# Refining an antibody Fv against a bacterial AXH domain-containing protein

We begin with an antibody Fv that sat against a helical face of its target, a bacterial AXH domain-containing protein, using the long third heavy-chain loop and the light-chain loops. All the structures and binding effects here were computed, not measured, and may be mistaken.

The target: MVYYCNARGDSPVEEFLDTLDRKAFIKVAAFIQYLAEQGPNLHRPYSDHVRGFLRELRIGSGGNSVRVLYCFMTGSKIVLLHGFLKKDQALRASDIELAENRMRDWKSRIGVESK

The starting design: VH: QVQLVQSGAEVKKPGSSVKVSCKASGGTFSNVAIGWVRQAPGQGLEWVGSVIPVYGEANYARKFQGRVTITADKSSNIAYMELTSLRFEDTAVYYCARGEVPDYLLLLGKPFFEFPVWGQGTTVTVSS VL: QSALTQPPSASGSPGQSVTISCTGTYNDVNRLDGVSWYQQHAGKVPKLMIFEDSKRPSGVPDRFSGSKSGNTASLTVSGLQAEDEADYYCSSDTRKPKSLVFGGGTKLTVL

This is the structural model for those sequences.
Amino acid sequence: MVYYCNARGDSPVEEFLDTLDRKAFIKVAAFIQYLAEQGPNLHRPYSDHVRGFLRELRIGSGGNSVRVLYCFMTGSKIVLLHGFLKKDQALRASDIELAENRMRDWKSRIGVESK
Amino acid sequence: QVQLVQSGAEVKKPGSSVKVSCKASGGTFSNVAIGWVRQAPGQGLEWVGSVIPVYGEANYARKFQGRVTITADKSSNIAYMELTSLRFEDTAVYYCARGEVPDYLLLLGKPFFEFPVWGQGTTVTVSS
Amino acid sequence: QSALTQPPSASGSPGQSVTISCTGTYNDVNRLDGVSWYQQHAGKVPKLMIFEDSKRPSGVPDRFSGSKSGNTASLTVSGLQAEDEADYYCSSDTRKPKSLVFGGGTKLTVL
């Protein structure tokens, strides 16, 4: 399990997690731990496919809908790409495109491939 | 039952350095946080910094950044706090403290600042 | 300069309840999170009484209770006893930088 980091070393997913209150943070952390344990076997209602290699982790907490977009990489790595509060029924294109851009950036800089 | 035993009292001159040790007995430094908290005479508690030895990276209070180094040796179960460029206002009792870090925080690389176990304190006096 | 404000003193008679407040400033602590309370008798080391806002460590009597609403945390000591006379410090995590802050402390006197 790794956070996506940009070339400067900033981790947007870690920063997002730091914005959550304690109850929400603990629940999101538990779901990320479950993803790490289950890997590709994690299915609905906890996880879903978005498009291409992009997947979403779904966490409900206190009436909020938290999403963490992630992908699998070579070497049994799970890369956390983008975390946010889902405001609409469907995922926004801007969130999907942001996660896809980060996935391409990670592959390019780290020298890994999507699975 | 884990106990923390600290090194003895120190008398130092301004501009010098002090290194305080904190040894765990009855337990290990696996999956723990070690914090350093000071208390000047008649004053309240002030967090200096903390380390989770498994990560190796320490966090420091802003006012001590650049003057303090906190380290831990898992093999010896000893943590250290070194404070440099000592000033008269650094005169205080320095406590080490310990808490066990939940696994989900270790997974996410997050700091932990709950300290149920405290050392006896080390008095550092800075005088000319 | 504590980012957490506590009253400098509080008092009560044996058997009464006393509540000590702990209020975060907006600049350094946007919202209190992970609040702990420490008791310190004169000349002794601090003792953890409350963690995670309201949880008690094993061995801490249930007459010590913690609560939090918004940017204010409270420690309530009910059934006040002479041995409760001590200094009490709240603490909270900060997010940027990831650090710990203590309140200035409250001297509780049992009358």
């Amino acid at each position: 399990m790794v956070y996506y980091c940009n070339a400067r070393g900033d981790s947007p997913v870690e920063e997002f997690l730091d914005t959550l209150d304690r109850k929400a943070f603990i629940k999101v952390a538990a779901f990320i731990q479950y993803l790490a344990e289950q890997g590709p076997n994690l299915h609905r209602p906890y996880s879903d496919h978005v498009r291409g290699f992009l997947r979403e982790l779904r966490i409900g907490s206190g009436g909020n809908s938290v999403r963490v977009l992630y992908c699998f990489m070579t070497g049994s790595k799970i890369v956390l790409l983008h975390g946010f509060l889902k405001k609409d029924q469907a995922l926004r294109a801007s969130d999907i495109e942001l996660a896809e851009n980060r996935m391409r950036d990670w592959k390019s800089r780290i020298g890994v491939e999507s699975k | 039952q884990v106990q923390l035993v600290q090194s003895g009292a120190e008398v130092k001159k301004p501009g010098s350095s002090v290194k305080v040790s904190c040894k765990a007995s009855g337990g290990t430094f696996s999956n723990v946080a070690i914090g350093w908290v000071r208390q000047a005479p008649g004053q309240g508690l002030e967090w200096v910094g903390s380390v989770i030895p498994v990560y190796g990276e320490a966090n420091y209070a802003r006012k001590f950044q650049g003057r303090v180094t906190i380290t831990a040796d898992k093999s010896s179960n000893i943590a250290y706090m070194e404070l440099t460029s000592l000033r008269f206002e650094d005169t205080a009792v320095y406590y080490c403290a310990r808490g066990e870090v939940p696994d989900y925080l270790l997974l996410l690389g997050k700091p932990f600042f709950e300290f149920p176990v405290w050392g006896q304190g080390t008095t550092v006096t800075v005088s000319s | 300069q504590s980012a957490l404000t506590q009253p400098p003193s509080a008092s009560g008679s044996p058997g009464q309840s006393v509540t000590i407040s702990c209020t975060g400033t907006y600049n350094d602590v946007n919202r209190l999170d992970g609040v702990s309370w420490y008791q310190q008798h004169a000349g002794k080391v601090p003792k953890l009484m409350i963690f995670e806002d309201s949880k008690r460590p094993s061995g801490v009597p249930d007459r010590f209770s913690g609560s939090k609403s918004g940017n204010t945390a409270s420690l309530t000591v009910s059934g006040l006893q002479a041995e409760d006379e001590a200094d009490y410090y709240c603490s909270s995590d900060t997010r940027k930088p990831k650090s710990l802050v203590f309140g200035g402390g409250t001297k509780l006197t049992v009358l």

Numbering runs sequentially along each chain. Antibody residues carry VH or VL, and all others belong to the target.

In CDR-H3, VH Tyr104, VH Leu105, VH Leu107 and VH Leu108 covered a largely hydrophobic patch formed by Phe25, Ile26, Ala29, Ile32 and Gln33. Beside it, VH Lys110 and VL Lys98 paired with Glu14 and Asp18. VL Glu52 and VL Asp33 met Arg22, while VL Arg95 hydrogen-bonded to the target's backbone.

Each step was built on, and compared with, the best design so far, which we will call the reference.

## Step 1: VH Leu108 to Phe, VL Arg31 to Tyr

VH Leu108 lay against Phe25, Ala29 and Ile32, with a backbone hydrogen bond to Tyr3. VL Arg31, in CDR-L1, had no lasting contact. What changing them to Phe and Tyr did, basically, was reduce predicted binding. The variant could not be placed reliably. The ring may have crowded the patch, but either mutation could have been responsible. The reference stayed.

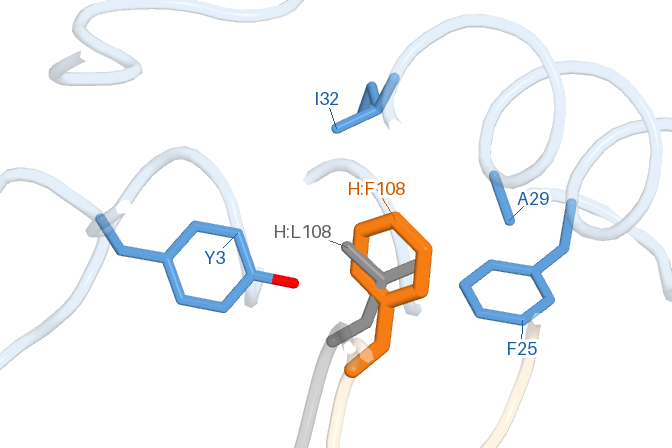
VH Leu108 to Phe beside Tyr3, Phe25, Ala29 and Ile32, with the old side chain gray, the new one orange and target residues blue. Throughout, dashed lines are the polar contacts of just the one model drawn; only those that persist from model to model count as bonds in the text.

## Step 2: VH Lys110 to Val, VL Lys98 to Asn

Both lysines formed salt bridges with Glu14 and Asp18, and VH Lys110 also touched Phe25. When introduced together, Val and Asn impaired predicted binding, and no dependable pose emerged. Removing both positive charges probably left the acidic pair poorly matched. Neither was kept.

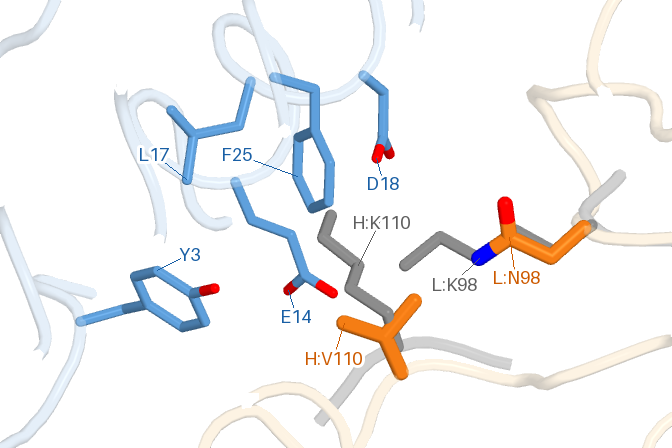
VH Lys110 to Val and VL Lys98 to Asn, laid onto the earlier pose, with Glu14, Asp18 and Phe25.

## Step 3: VH Leu108 to Trp, VL Arg95 to Tyr

Here the leucine on the hydrophobic patch became Trp, and VL Arg95, which bonded to the backbone of Asp18 and Leu20, became Tyr. What followed for modelled binding was impairment, with the placement uncertain. Tryptophan may have been too bulky, or tyrosine unable to replace arginine's several hydrogen-bond donors. We still had the starting design.

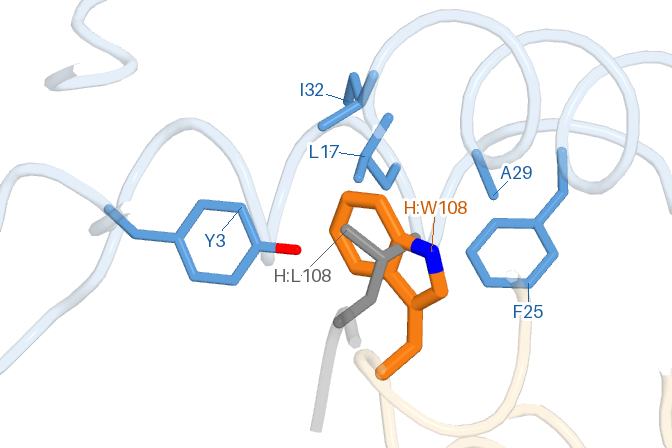
VH Leu108 to Trp near Tyr3, Leu17, Phe25, Ala29 and Ile32.

## Step 4: VH Gly109 to Ile

VH Gly109 sat between two contact residues in CDR-H3 without steadily touching the target. The Ile mutant was expected to bind less avidly than the reference, and was dropped. Its pose was unresolved. Glycine allows backbone angles that a branched residue resists, so the loop may have needed it for shape.

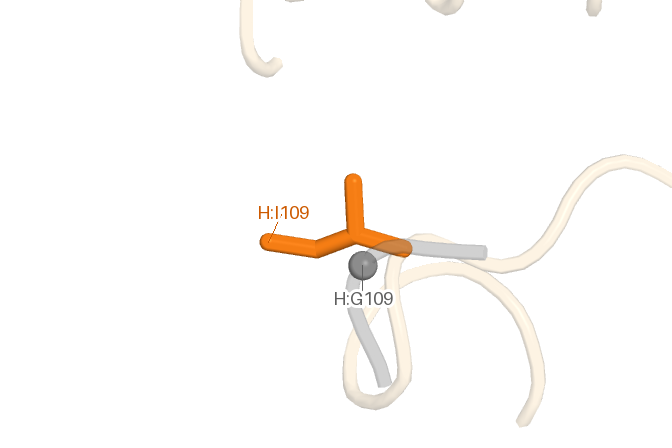
VH Gly109 to Ile, with no target residue near enough to draw.

## Step 5: VH Leu108 to Lys, VL Gly34 to Gln

Lys replaced the leucine facing Phe25, Ala29 and Ile32, and Gln replaced VL Gly34, which only grazed Arg22. Under these mutations, predicted affinity went down, and no trustworthy pose was found. Burying a charge on that patch would be costly, though losing the glycine may also have mattered. Both were discarded.

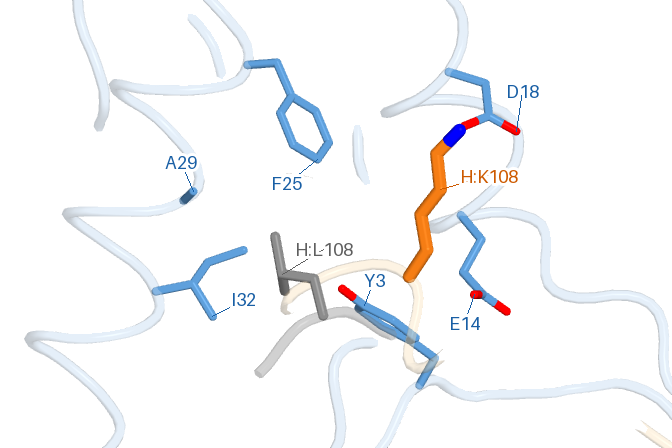
VH Leu108 to Lys among Tyr3, Glu14, Asp18, Phe25, Ala29 and Ile32.

## Step 6: VH Leu108 to Phe, VH Lys110 to His

This time the patch leucine became Phe while the VH lysine bridging Glu14 and Asp18 became His. What the pair did was leave predicted binding about as it was, so the reference held.

The pose shifted. The phenylalanine reached Leu17 as well as the leucine's partners, without the backbone bond, while the histidine merely brushed Phe25. VH Leu107 lost Ile32 and Gln33, VH Tyr104 traded Phe25 for Ala30 and Gln33, and VL Asp93 paired with Arg22. Gains and losses apparently cancelled.

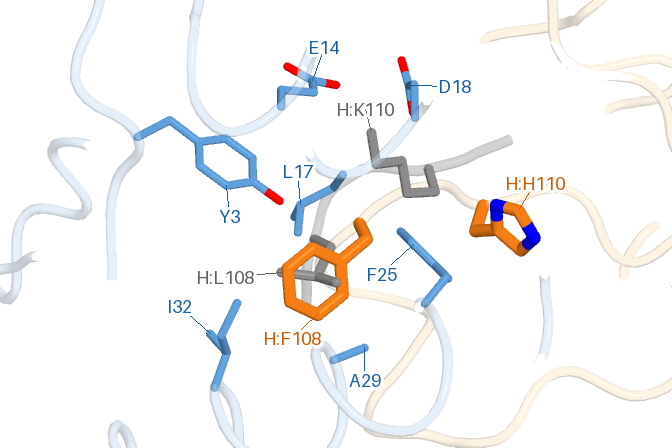
VH Leu108 to Phe and VH Lys110 to His, with Tyr3, Glu14, Leu17, Asp18, Phe25, Ala29 and Ile32.

## Step 7: VH Tyr55 to Leu

VH Tyr55, in CDR-H2, had no regular contact with the target. Introducing Leu improved predicted binding, and this became the reference. The leucine made no steady contact either, while VL Asp33 stopped resting against Arg22 and VL Lys98 lost its bridge to Asp18. The contacts did not explain the gain.

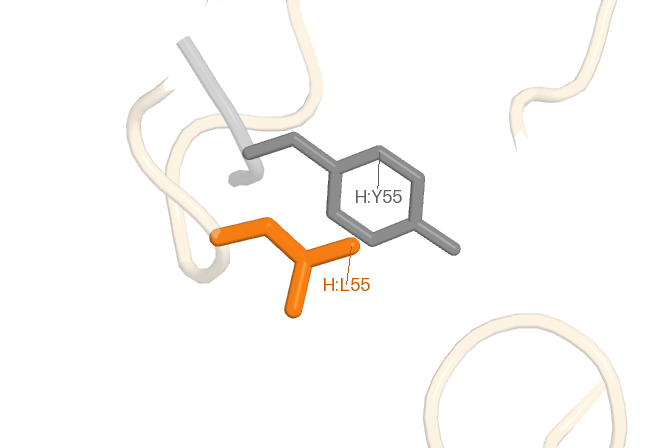
VH Tyr55 to Leu, with no target residue near enough to draw.

## Step 8: VH Ser30 to Asn, VL Asn30 to Gly

The binder was changed by Asn for VH Ser30 and Gly for VL Asn30, both first-loop positions without steady target contact. What followed was weaker computed binding, so neither stayed. The new residues also remained off the target. VL Arg31 gained a bond to the Asp18 backbone and VL Asp33 settled against Arg22 again, which left the loss unexplained.

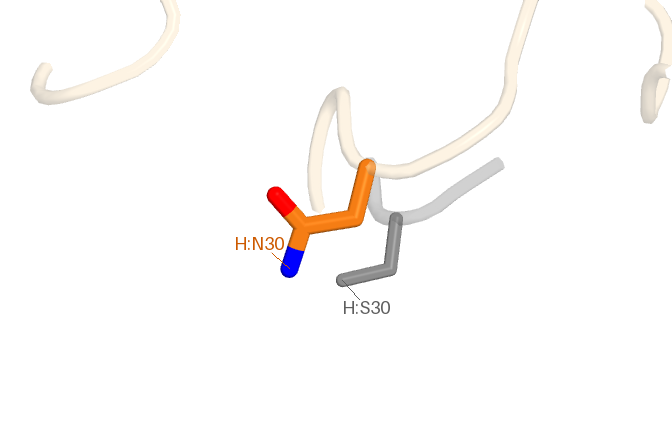
VH Ser30 to Asn, with no target residue close enough to show.

## Step 9: VH Asp103 to Gly, VH Leu108 to Tyr

VH Asp103 just reached Gln33, and VH Leu108 now touched Leu17 alongside its original partners. The mutant with Gly and Tyr there was expected to bind far less avidly than the reference. It had no reliable pose and was set aside. A hydroxyl-bearing ring may have fitted poorly, or the added glycine may have loosened the loop.

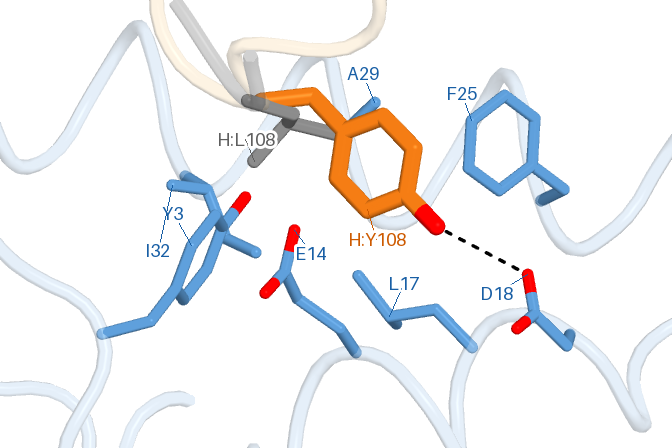
VH Leu108 to Tyr, surrounded by Tyr3, Glu14, Leu17, Asp18, Phe25, Ala29 and Ile32.

## Step 10: VL Leu32 to Ile, VL Pro97 to Glu

Neither VL Leu32 in CDR-L1 nor VL Pro97 in CDR-L3 consistently touched the target. With Ile and Glu in their places, predicted affinity went up, and both were carried forward. Neither made steady contact, but VL Arg95 gained Phe25 as VH Tyr104 lost it. The light-chain loops may have resettled, though we cannot credit either mutation alone.

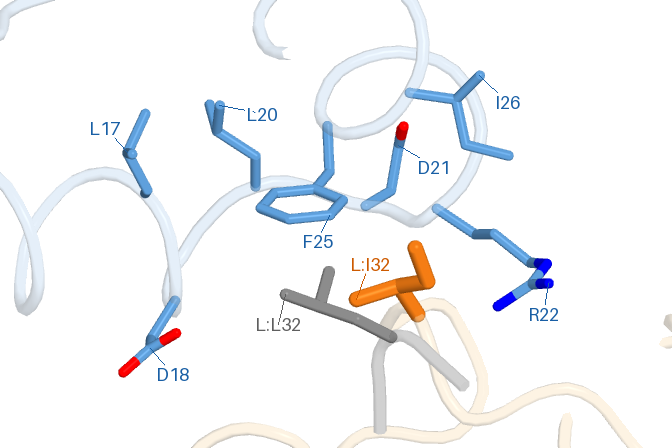
VL Leu32 to Ile, with the target's Leu17, Asp18, Leu20, Asp21, Arg22, Phe25 and Ile26.

## Step 11: VH Leu108 to Phe

Now Phe alone replaced the leucine, which touched Tyr3, Phe25, Ala29 and Ile32 and retained its backbone bond. What it did was sharply reduce predicted binding, leaving no credible pose, and the leucine stayed. The ring was probably too large for this arrangement. Its tolerance in step 6 may have depended on VH His110 and the shifted pose.

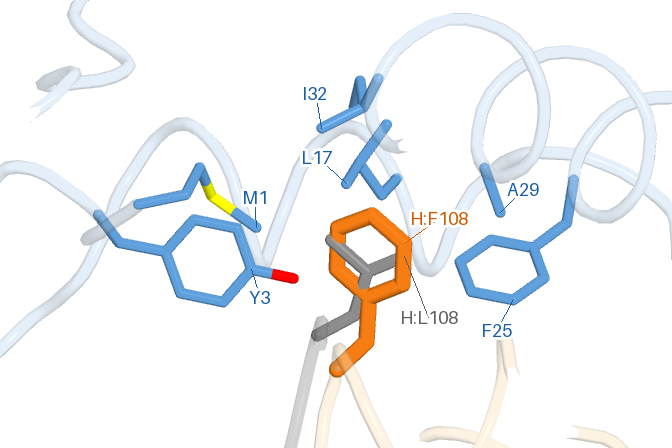
VH Leu108 to Phe against Met1, Tyr3, Leu17, Phe25, Ala29 and Ile32.

## Step 12: VH Ala33 to Leu, VL Asp93 to Glu

VH Ala33 in CDR-H1 and VL Asp93 in CDR-L3 had no steady contacts in the reference. Introducing Leu and Glu greatly improved predicted binding, giving us a new reference.

The glutamate formed a salt bridge with Arg22, plausibly helped by its extra methylene. VH Tyr104 gained Ile26, VL Arg95 bonded to the Asp18 backbone, and VH Leu107 lost Ala36. The new leucine stayed off the target, but could have contributed indirectly.

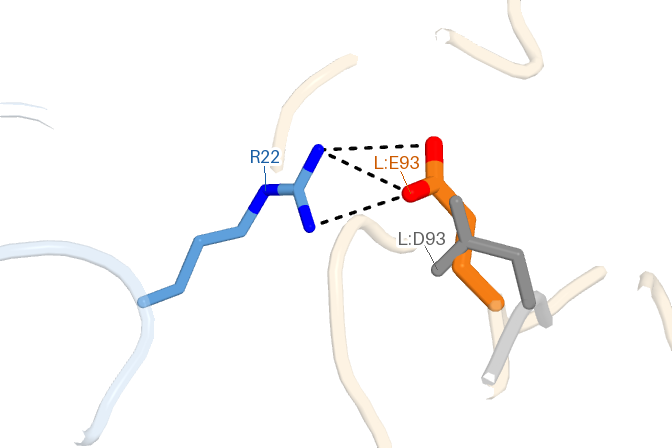
VL Asp93 to Glu beside the target's Arg22.

## Step 13: VH Tyr104 to Leu, VH Leu108 to His

VH Tyr104 spanned Ile26, Ala29, Ala30 and Gln33, while VH Leu108 touched Tyr3, Ala29 and Ile32. They became Leu and His, respectively. What followed for modelled binding was severe impairment, and both were rejected.

The leucine kept only the alanines. The histidine hydrogen-bonded to Tyr3 and touched Phe25, but left Ala29 and Ile32. VH Leu107 lost Ile32 and Gln33, and VH Lys110 its bridge to Glu14. New contacts around Asp21 and Arg22 apparently could not offset the reduced hydrophobic coverage.

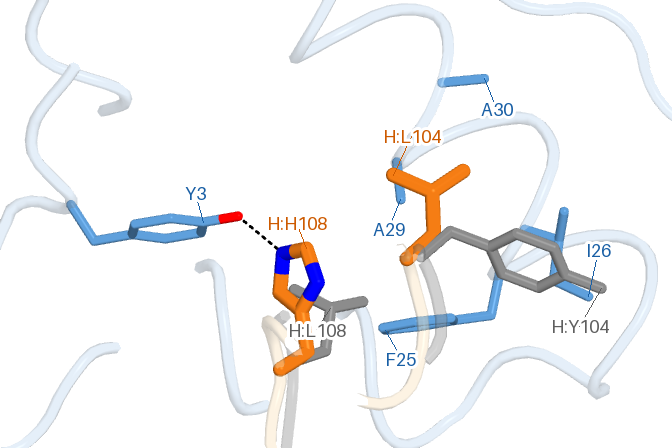
VH Tyr104 to Leu and VH Leu108 to His, with the old binder laid onto the new pose, near Tyr3, Phe25, Ile26, Ala29 and Ala30.

## Step 14: VH Asp103 to Leu, VH Lys110 to His

VH Asp103 skimmed Gln33, and VH Lys110 bridged Glu14 and Asp18 while touching Phe25. The mutant with Leu and His there was expected to bind much as the reference did, and did not replace it.

The histidine kept only Phe25, and VH Leu107 lost Ile32. However, the new leucine lay against Gln33, the VH Tyr104 backbone bonded to Gln33, and VH Leu105 gained Ile26. These gains may have balanced the lost salt bridges.

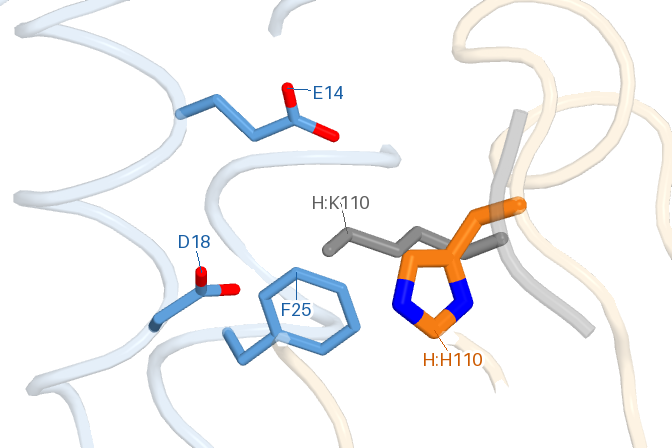
VH Lys110 to His with Glu14, Asp18 and Phe25.

## Step 15: VH Lys110 to Asp

Asp alone replaced the lysine that bridged Glu14 and Asp18. Under this mutation, predicted affinity fell steeply, and the complex could not be modelled with confidence. A neutral histidine had been tolerated alongside other changes, but a carboxylate probably repelled the acidic pair. The lysine stayed.

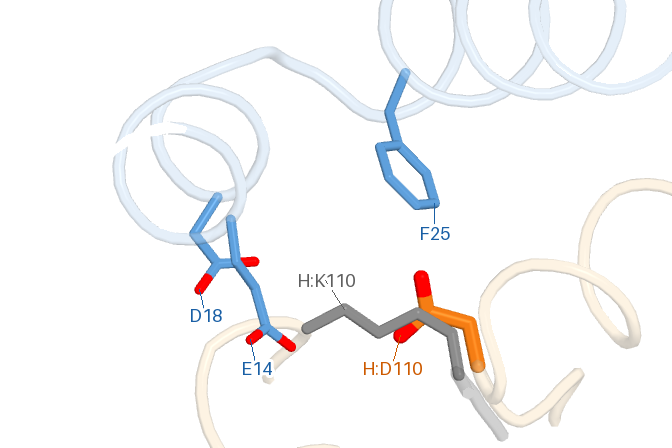
VH Lys110 to Asp near Glu14, Asp18 and Phe25.

## The final design and what the target wants

The best design came from step 12, with a confidently modelled interface and far better predicted binding than the start. It carried VH Ala33 to Leu, VH Tyr55 to Leu, VL Leu32 to Ile, VL Asp93 to Glu and VL Pro97 to Glu.

Its sequence: VH: QVQLVQSGAEVKKPGSSVKVSCKASGGTFSNVLIGWVRQAPGQGLEWVGSVIPVLGEANYARKFQGRVTITADKSSNIAYMELTSLRFEDTAVYYCARGEVPDYLLLLGKPFFEFPVWGQGTTVTVSS VL: QSALTQPPSASGSPGQSVTISCTGTYNDVNRIDGVSWYQQHAGKVPKLMIFEDSKRPSGVPDRFSGSKSGNTASLTVSGLQAEDEADYYCSSETRKEKSLVFGGGTKLTVL

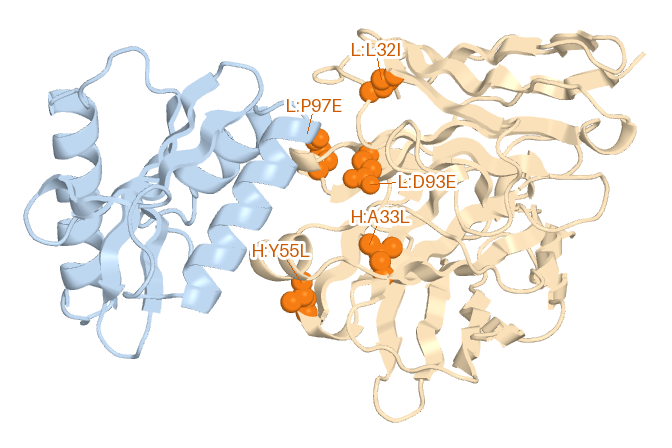
The whole final complex, with the target pale blue, the binder pale orange and side chains differing from the start as orange spheres.

So what did the predictions favor? Over the patch from Phe25 to Gln33, they favored hydrophobic coverage: a broad ring at VH 104 and leucines at VH 105, 107 and 108, with glycine at VH 109. Around Arg22, the best design placed acids at VL 33, 52 and 93. Opposite Glu14 and Asp18 it kept lysines at VH 110 and VL 98, with VL Arg95 bonding to the nearby backbone.

The predictions argued against an acid at VH 110, removing both lysines together, or a branched residue at VH 109. No aromatic or polar replacement at VH 108 brought a gain. Every predicted improvement came from positions without steady target contact beforehand, which favors keeping the central contacts and exploring around them.